# Shaping a minibinder against a DPANN cupin

The target was a cupin domain-containing protein from the DPANN group of archaea, possibly a single domain of the full protein.

Target sequence: MAHVVKKVQDANPMEITCGTLRNLTKAEDCKDMDFAHVTITDSTKKHYHKRLTEVYYVLKGAIDIEIDGKVEHLEKSSMIMIYPNTNHKAWKTSKEDAEILVVCSPPWSEEDEILIE

Starting minibinder, 67 residues: QELLSDAEFQAALERYMGLLREYKAVAKARKKYGLTSEAAKKKERDAYLAYSRAFYRYFDQWRMRPQ

Co-folded model of the target and the binder:
């Protein structure tokens, strides 16, 4: 297969603690990374990843993200790259729900994620 | 890991949604009433951990299913 197309309107939503997760990719699509669309209505829990690098790219609204105690503000078309072993927690700062693209490389796994709080 | 049967998969979804609902209720109550006791903090963390274990089981199965 030479390529694959994913559309967010075709992804099944999954309610999560901070909002709604829509996985864009499955394991068979790419071994190196995964992509998800997340609507943020509430705060994430503070956590870090042992191995993966995570990217948030803001599609709509705005978020704050606490990175090892320092807060960064991200608006539409802003991104942050979060390296391994870095505590982070994010929440919306706009009146509207925020929407972000989340990329993990390598793909997310439960054993890689360590909850702080 | 082997795929769950369809019935087991639906049960995993139901357990996941129940635990998510419980966590949200506990977190909302703590925030609304400003509960800061160690017992209240533990209740919220235990609810979150139960949710996150159920999330992993459901999400892992979802990723493995054919389309």
């Amino acid at each position: 297969m030479a390529h694959v197309v994913k559309k967010v309107q075709d992804a099944n939503p999954m309610e999560i603690t901070c909002g709604t997760l829509r996985n864009l990719t499955k394991a068979e699509d790419c071994k190196d990374m995964d992509f998800a669309h997340v609507t943020i209505t509430d705060s994430t829990k503070k956590h870090y990843h042992k191995r993966l690098t995570e990217v948030y790219y803001v599609l709509k609204g705005a978020i704050d993200i606490e990175i090892d105690g320092k807060v960064e503000h991200l608006e539409k078309s802003s991104m942050i790259m979060i390296y391994p072993n870095t505590n982070h927690k994010a929440w919306k700062t706009s009146k509207e729900d925020a929407e972000i693209l989340v990329v993990c490389s390598p793909p997310w796994s439960e054993e890689d994620e360590i909850l702080i709080e | 890991q082997e795929l769950l049967s369809d019935a087991e998969f639906q049960a995993a979804l139901e357990r996941y949604m129940g635990l998510l609902r419980e966590y949200k209720a506990v977190a909302k109550a703590r925030k609304k009433y400003g509960l800061t006791s160690e017992a209240a903090k533990k209740k919220e963390r235990d609810a979150y951990l139960a949710y996150s274990r159920a999330f992993y089981r459901y999400f892992d199965q979802w990723r493995m299913r054919p389309q």

The site on the target included the loop from N12 to T17, the stretch from L21 to A27, and K45, W108, E110 and L115. The binder faced it with two helices and a short tail. Every structure here came from a model, and every effect on binding was predicted from those modelled interfaces rather than measured. Each round applied swaps to the best design so far, called the current lead.

## Round 1: L20F and A29G

L20F and A29G were predicted to impair binding, and the variant had no reliable pose. The binder's L20 had rested against target E15 and T17, while A29 made no steady contact. A ring may have crowded that loop, or glycine may have loosened the first helix.

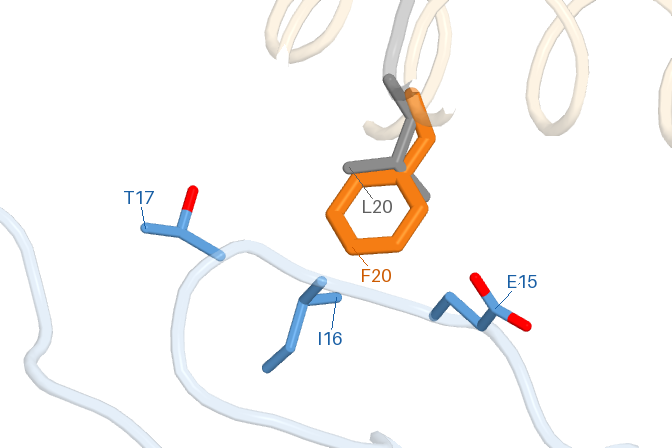
L20F beside target E15, I16 and T17, with the old side chain gray, the new one orange and target residues blue. In every panel, a dashed line is a polar contact in that particular model; the text goes by what most predictions agree on, which may be fewer bonds.

## Round 2: A29E, Y56F and D60N

A29E, Y56F and D60N gave a far better predicted binder, which became the current lead. Without its hydroxyl, the ring at binder position 56 kept target W108 and E110 and added S109. Positions 29 and 60 made no steady contact before or after. Elsewhere, the binder's R45 reached target L115 and the backbone of E117. A less polar ring plausibly suited W108, though no swap was tested alone.

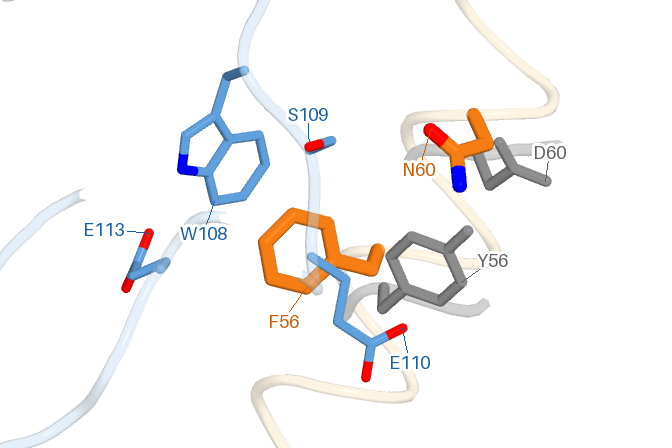
Y56F and D60N with target W108, S109, E110 and E113.

## Round 3: Y23L and Y51F

Together, Y23L and Y51F were predicted to destabilize the complex severely, leaving its geometry uncertain. Both binder tyrosines had leaned on target T17, and Y23 also hydrogen-bonded to target K45. Neither replacement carried a hydroxyl, so lost polar interactions were a possible cause.

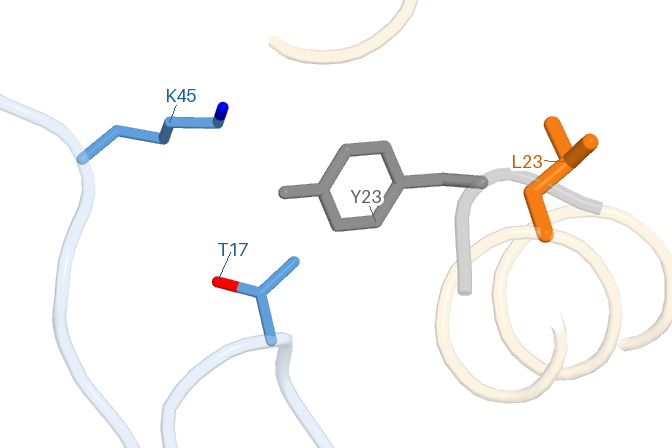
Y23L, overlaid on the earlier pose, with target T17 and K45.

## Round 4: Y23R and R63I

With Y23R and R63I, the design was a much poorer predicted binder and found no dependable placement. Arginine at binder position 23 would have brought positive charge close to target K45. Isoleucine could not maintain the salt bridge from the binder's R63 to target D34.

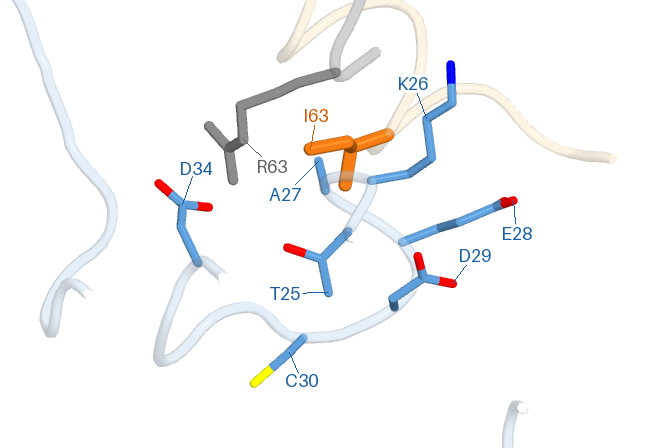
R63I, overlaid on the earlier pose, near target K26, A27 and D34.

## Round 5: Y51F and Y58Q

Y51F and Y58Q were predicted to impair binding greatly, and the model could not place the variant reliably. The binder's Y51 had touched target T17, and Y58 had covered M14. Glutamine probably offered that greasy methionine less than an aromatic face did.

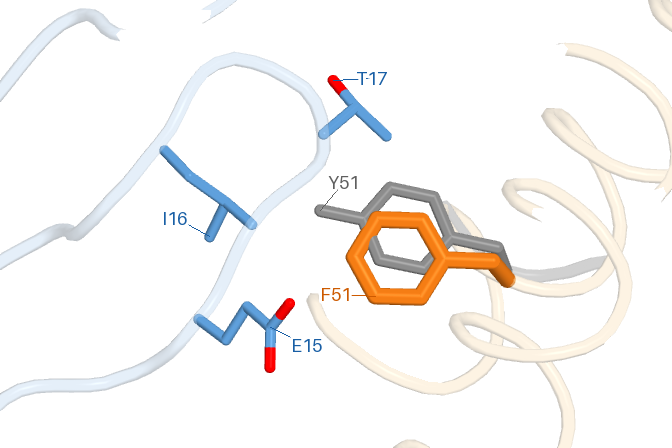
Y51F next to target E15, I16 and T17.

## Round 6: L20W and E44Q

The pairing of L20W and E44Q was predicted to destabilize the complex sharply, with no trustworthy pose. The binder's L20 had fitted against target E15, I16 and T17, where tryptophan may have been too large. Glutamine also removed the charge behind E44's salt bridge to target K45.

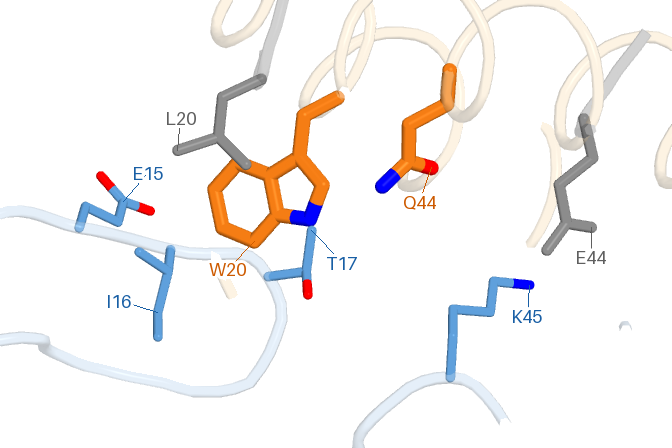
L20W and E44Q, overlaid on the earlier pose, with target E15, I16, T17 and K45.

## Round 7: Y16H, Y48V and Y58V

Y16H, Y48V and Y58V made a far poorer predicted binder whose position was unresolved. Binder Y16 and Y58 had both contacted target M14, with Y16 also bonding to the E15 backbone, and Y48 had spanned T17, K45 and L115. The smaller replacements probably lacked that reach, and valine also favors helices poorly.

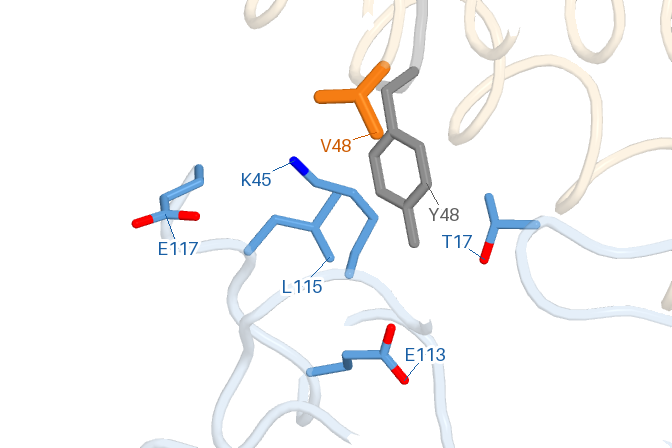
Y48V among target T17, K45 and L115.

## Round 8: R45V and F55W

R45V with F55W was predicted to impair binding heavily, and no convincing pose emerged. Valine could not reproduce the hydrogen bonds from the binder's R45 to the target backbone at L115 and E117. The binder's F55 had sat among target M14, L21 and W108, perhaps too snugly to allow tryptophan.

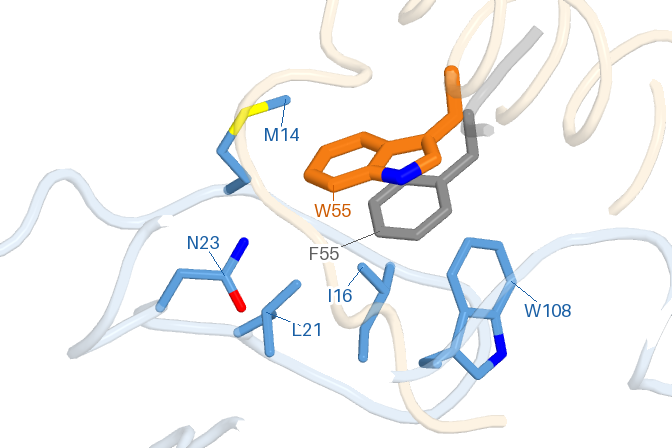
F55W surrounded by target M14, I16, L21 and W108.

## Round 9: L20N, E44A and R65F

L20N, E44A and R65F were predicted to destabilize the complex greatly, again without a reliable pose. The swaps made the binder's leucine contact with target E15 to T17 polar and removed the acid paired with target K45. R65 had bonded to target K26 through its backbone, so the effect of its side chain was harder to read.

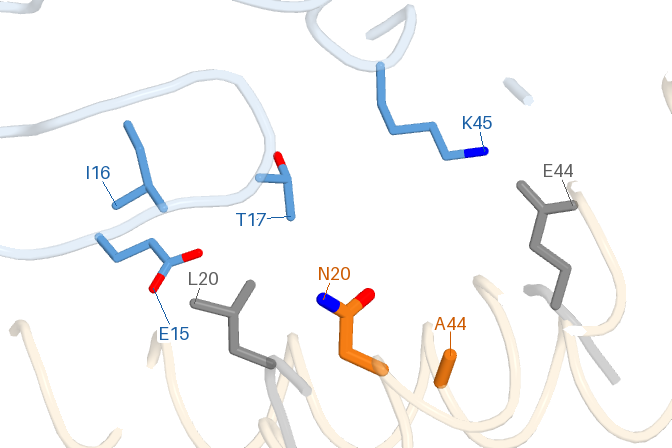
L20N and E44A, overlaid on the earlier pose, near target E15, T17 and K45.

## Round 10: Y51F and R63Q

The variant carrying Y51F and R63Q was a much poorer predicted binder, with uncertain placement. The binder's Y51 had met target T17, while R63 had touched target A27 and paired with D34. Y51F had now appeared in three heavy losses, casting suspicion on the missing hydroxyl, although the contacts showed no partner for it.

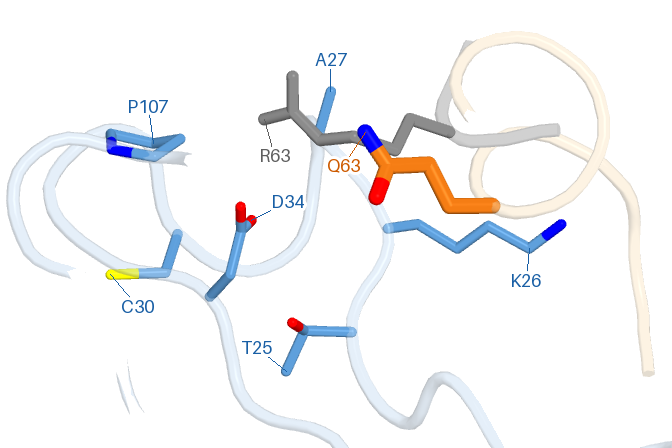
R63Q, overlaid on the earlier pose, beside target K26, A27 and D34.

## Round 11: M17Q and F56L

M17Q and F56L were predicted to improve binding, and both were carried forward in the current lead. The binder's M17 had only grazed target E15, and glutamine made no steady contact. Leucine at 56 kept target W108 and E110 but released S109, suggesting that no ring was needed. Nearby, binder F55 traded W108 for I16, and F59 gained M14 and L21, so repacking may have helped.

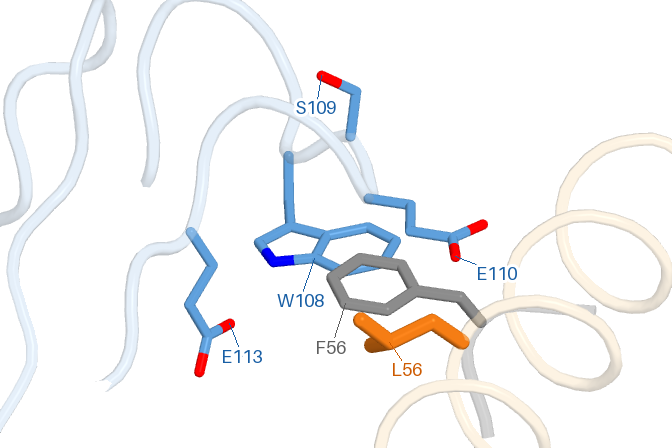
F56L with target W108, S109 and E110.

## Round 12: Y58L and R63K

Y58L and R63K were predicted to impair binding substantially. Leucine at binder position 58 still touched target M14. Lysine kept the salt bridge to target D34 but gave up arginine's other contacts with K26, A27 and P107. The binder's L56 also slipped off W108. Keeping the charge pair was evidently not enough.

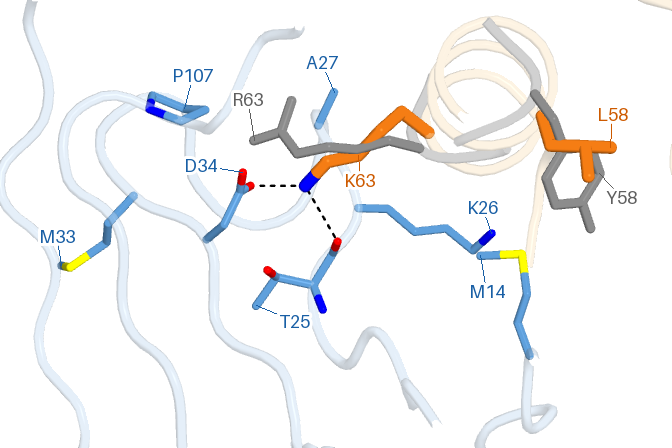
R63K and Y58L with target M14, K26, A27, D34 and P107.

## Round 13: A27V and N60D

A27V and N60D left predicted binding essentially unchanged, and neither was kept. Binder position 27 made no steady contact either way, and the restored D60 only brushed target W108. This hinted that D60N had contributed little in round 2.

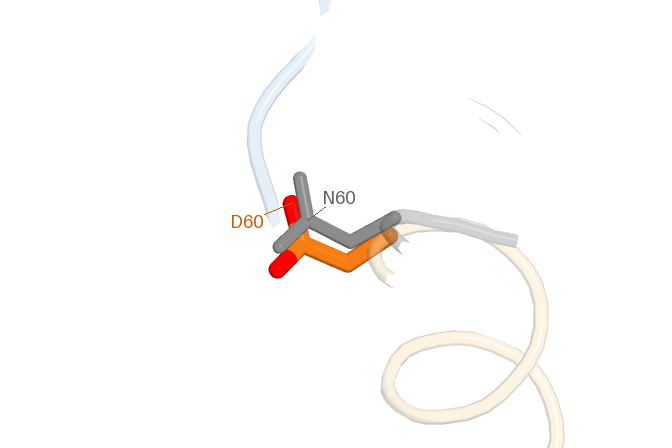
N60D, with no target residue near enough to be drawn.

## Round 14: K31E and L56Y

K31E and L56Y produced a far poorer predicted binder. Tyrosine at binder position 56 kept target W108 and E110 and even added a hydrogen bond to E113, while binder L49 lost target L115. The result fitted a preference against tyrosine here, but the charge reversal at 31, which made no steady contact, could also have mattered.

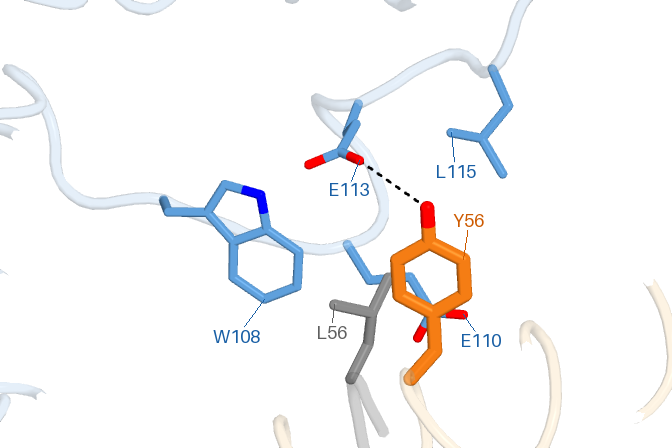
L56Y beside target W108, E110, E113 and L115.

## Round 15: Y23E and P66E

Y23E and P66E were predicted to destabilize the complex severely, leaving no credible pose. The binder's Y23 had contacted target T17 and hydrogen-bonded to K45, whereas P66 only skimmed K26 and E28. Glutamate might have complemented the lysine, but it probably could not replace the ring against T17.

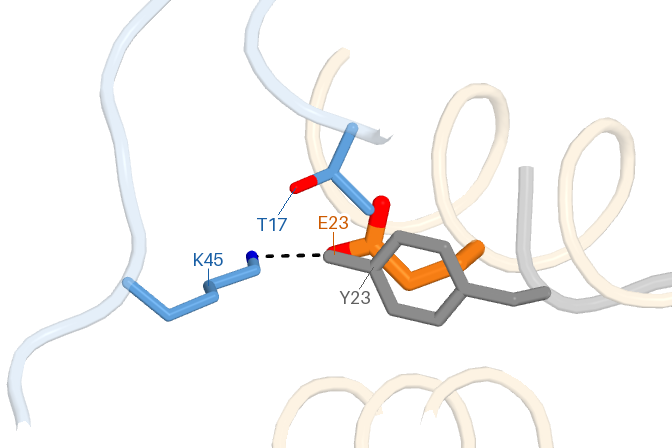
Y23E near target T17 and K45.

## Round 16: L20Q and R65F

L20Q plus R65F was predicted to impair binding greatly, and the pose became unreliable. The binder's R65 had held target K26 through its backbone, and L20 had lain along E15 to T17. With both aromatic and polar replacements faring poorly at 20, leucine's size and greasiness each seemed relevant.

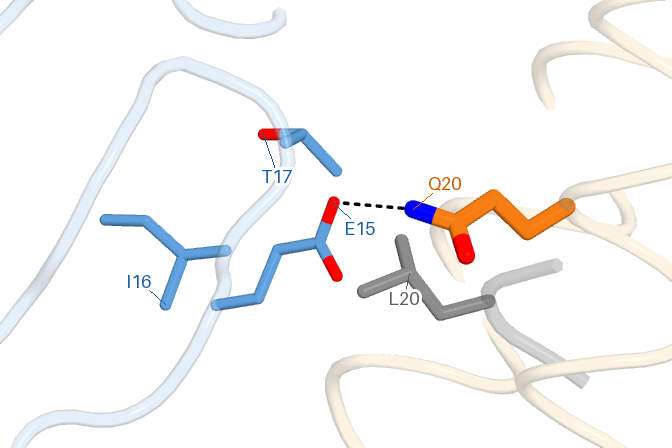
L20Q against target E15, I16 and T17.

## Round 17: Y51H and R65I

Y51H and R65I yielded a much poorer predicted binder. Histidine still touched target T17, and isoleucine retained the backbone bond to K26. Binder F55 and F59 lost target I16 and L21, respectively, but other contacts formed, so the contacts did not clearly explain the drop.

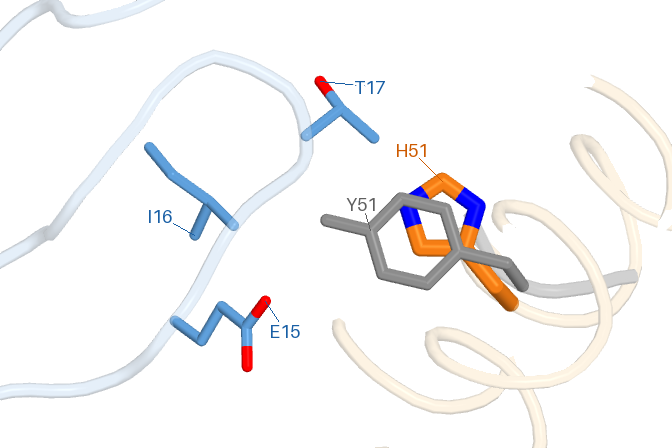
Y51H alongside target E15, I16 and T17.

## Round 18: L20N and Y58W

L20N and Y58W were predicted to destabilize the complex markedly. Asparagine at binder position 20 only grazed the three loop residues that leucine had covered. Tryptophan kept target M14, but binder F55 and F59 both lost it, perhaps displaced by the larger ring.

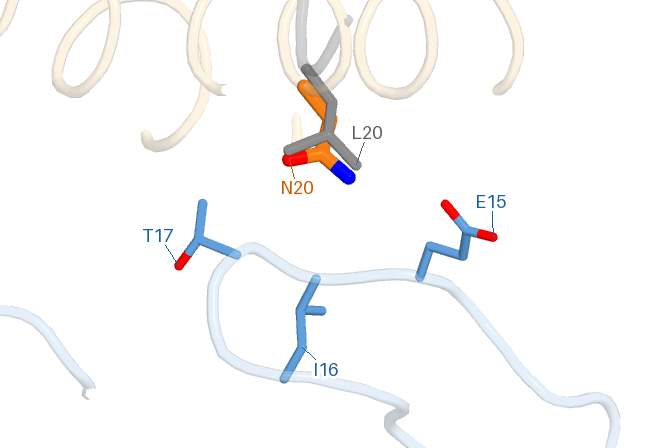
L20N facing target E15, I16 and T17.

## Round 19: L56M and R63Q

L56M and R63Q were predicted to improve binding, and this design became the current lead. Methionine at binder position 56 kept target W108 and E110, possibly adapting well through its flexibility. Glutamine retained only target K26, surrendering the D34 salt bridge. Binder K24 and E44 also lost their salt bridges, while K24 gained target T17 and Y58 hydrogen-bonded to N12. Since R63Q was tolerated here, Y51F looked the likelier cause of the loss in round 10.

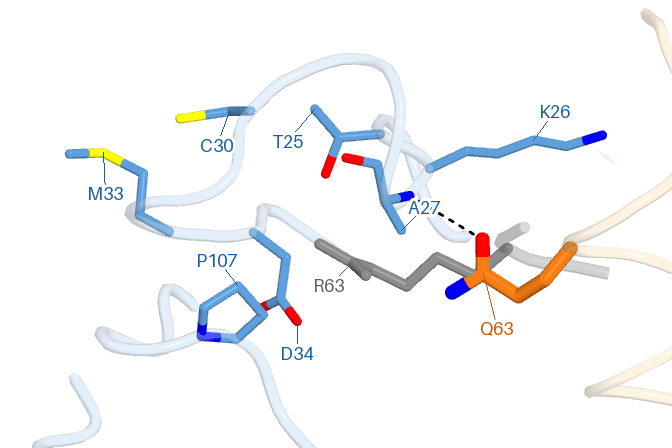
R63Q with target K26, A27, D34 and P107.

## What this target wants from a binder

The round 19 design was the best overall, a far better predicted binder than the start, with a confidently modelled interface. It carried M17Q, A29E, Y56M, D60N and R63Q.

Final sequence: QELLSDAEFQAALERYQGLLREYKAVAKERKKYGLTSEAAKKKERDAYLAYSRAFMRYFNQWQMRPQ

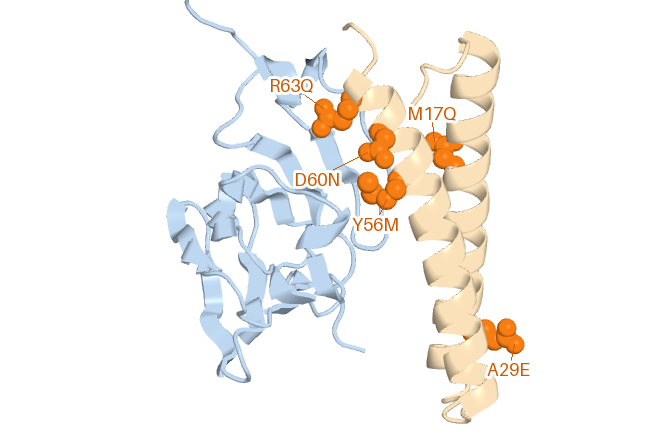
The final complex, with the target pale blue, the binder pale orange and side chains changed from the start as orange spheres.

Because the swaps came in groups, these preferences were inferences. The predictions favored covering the target's M14 to T17 loop with hydrophobic and aromatic side chains. On the binder, that meant leucine at 20, tyrosines at 23, 48 and 51 around target T17, and Y16 bonding to the E15 backbone. Binder F55, Y58, F59 and W62 gathered around target M14, while the backbones of W62 and R65 held target K26.

At binder position 56, facing target W108 and E110, the predictions favored a nonpolar side chain, with methionine in the best design. Salt bridges appeared less essential, since that design had none.

The changes to avoid were polar or aromatic residues at 20, tyrosine at 56, and replacements for the tyrosines at 23, 51 and 58. Even conservative swaps of those tyrosines came with large predicted losses.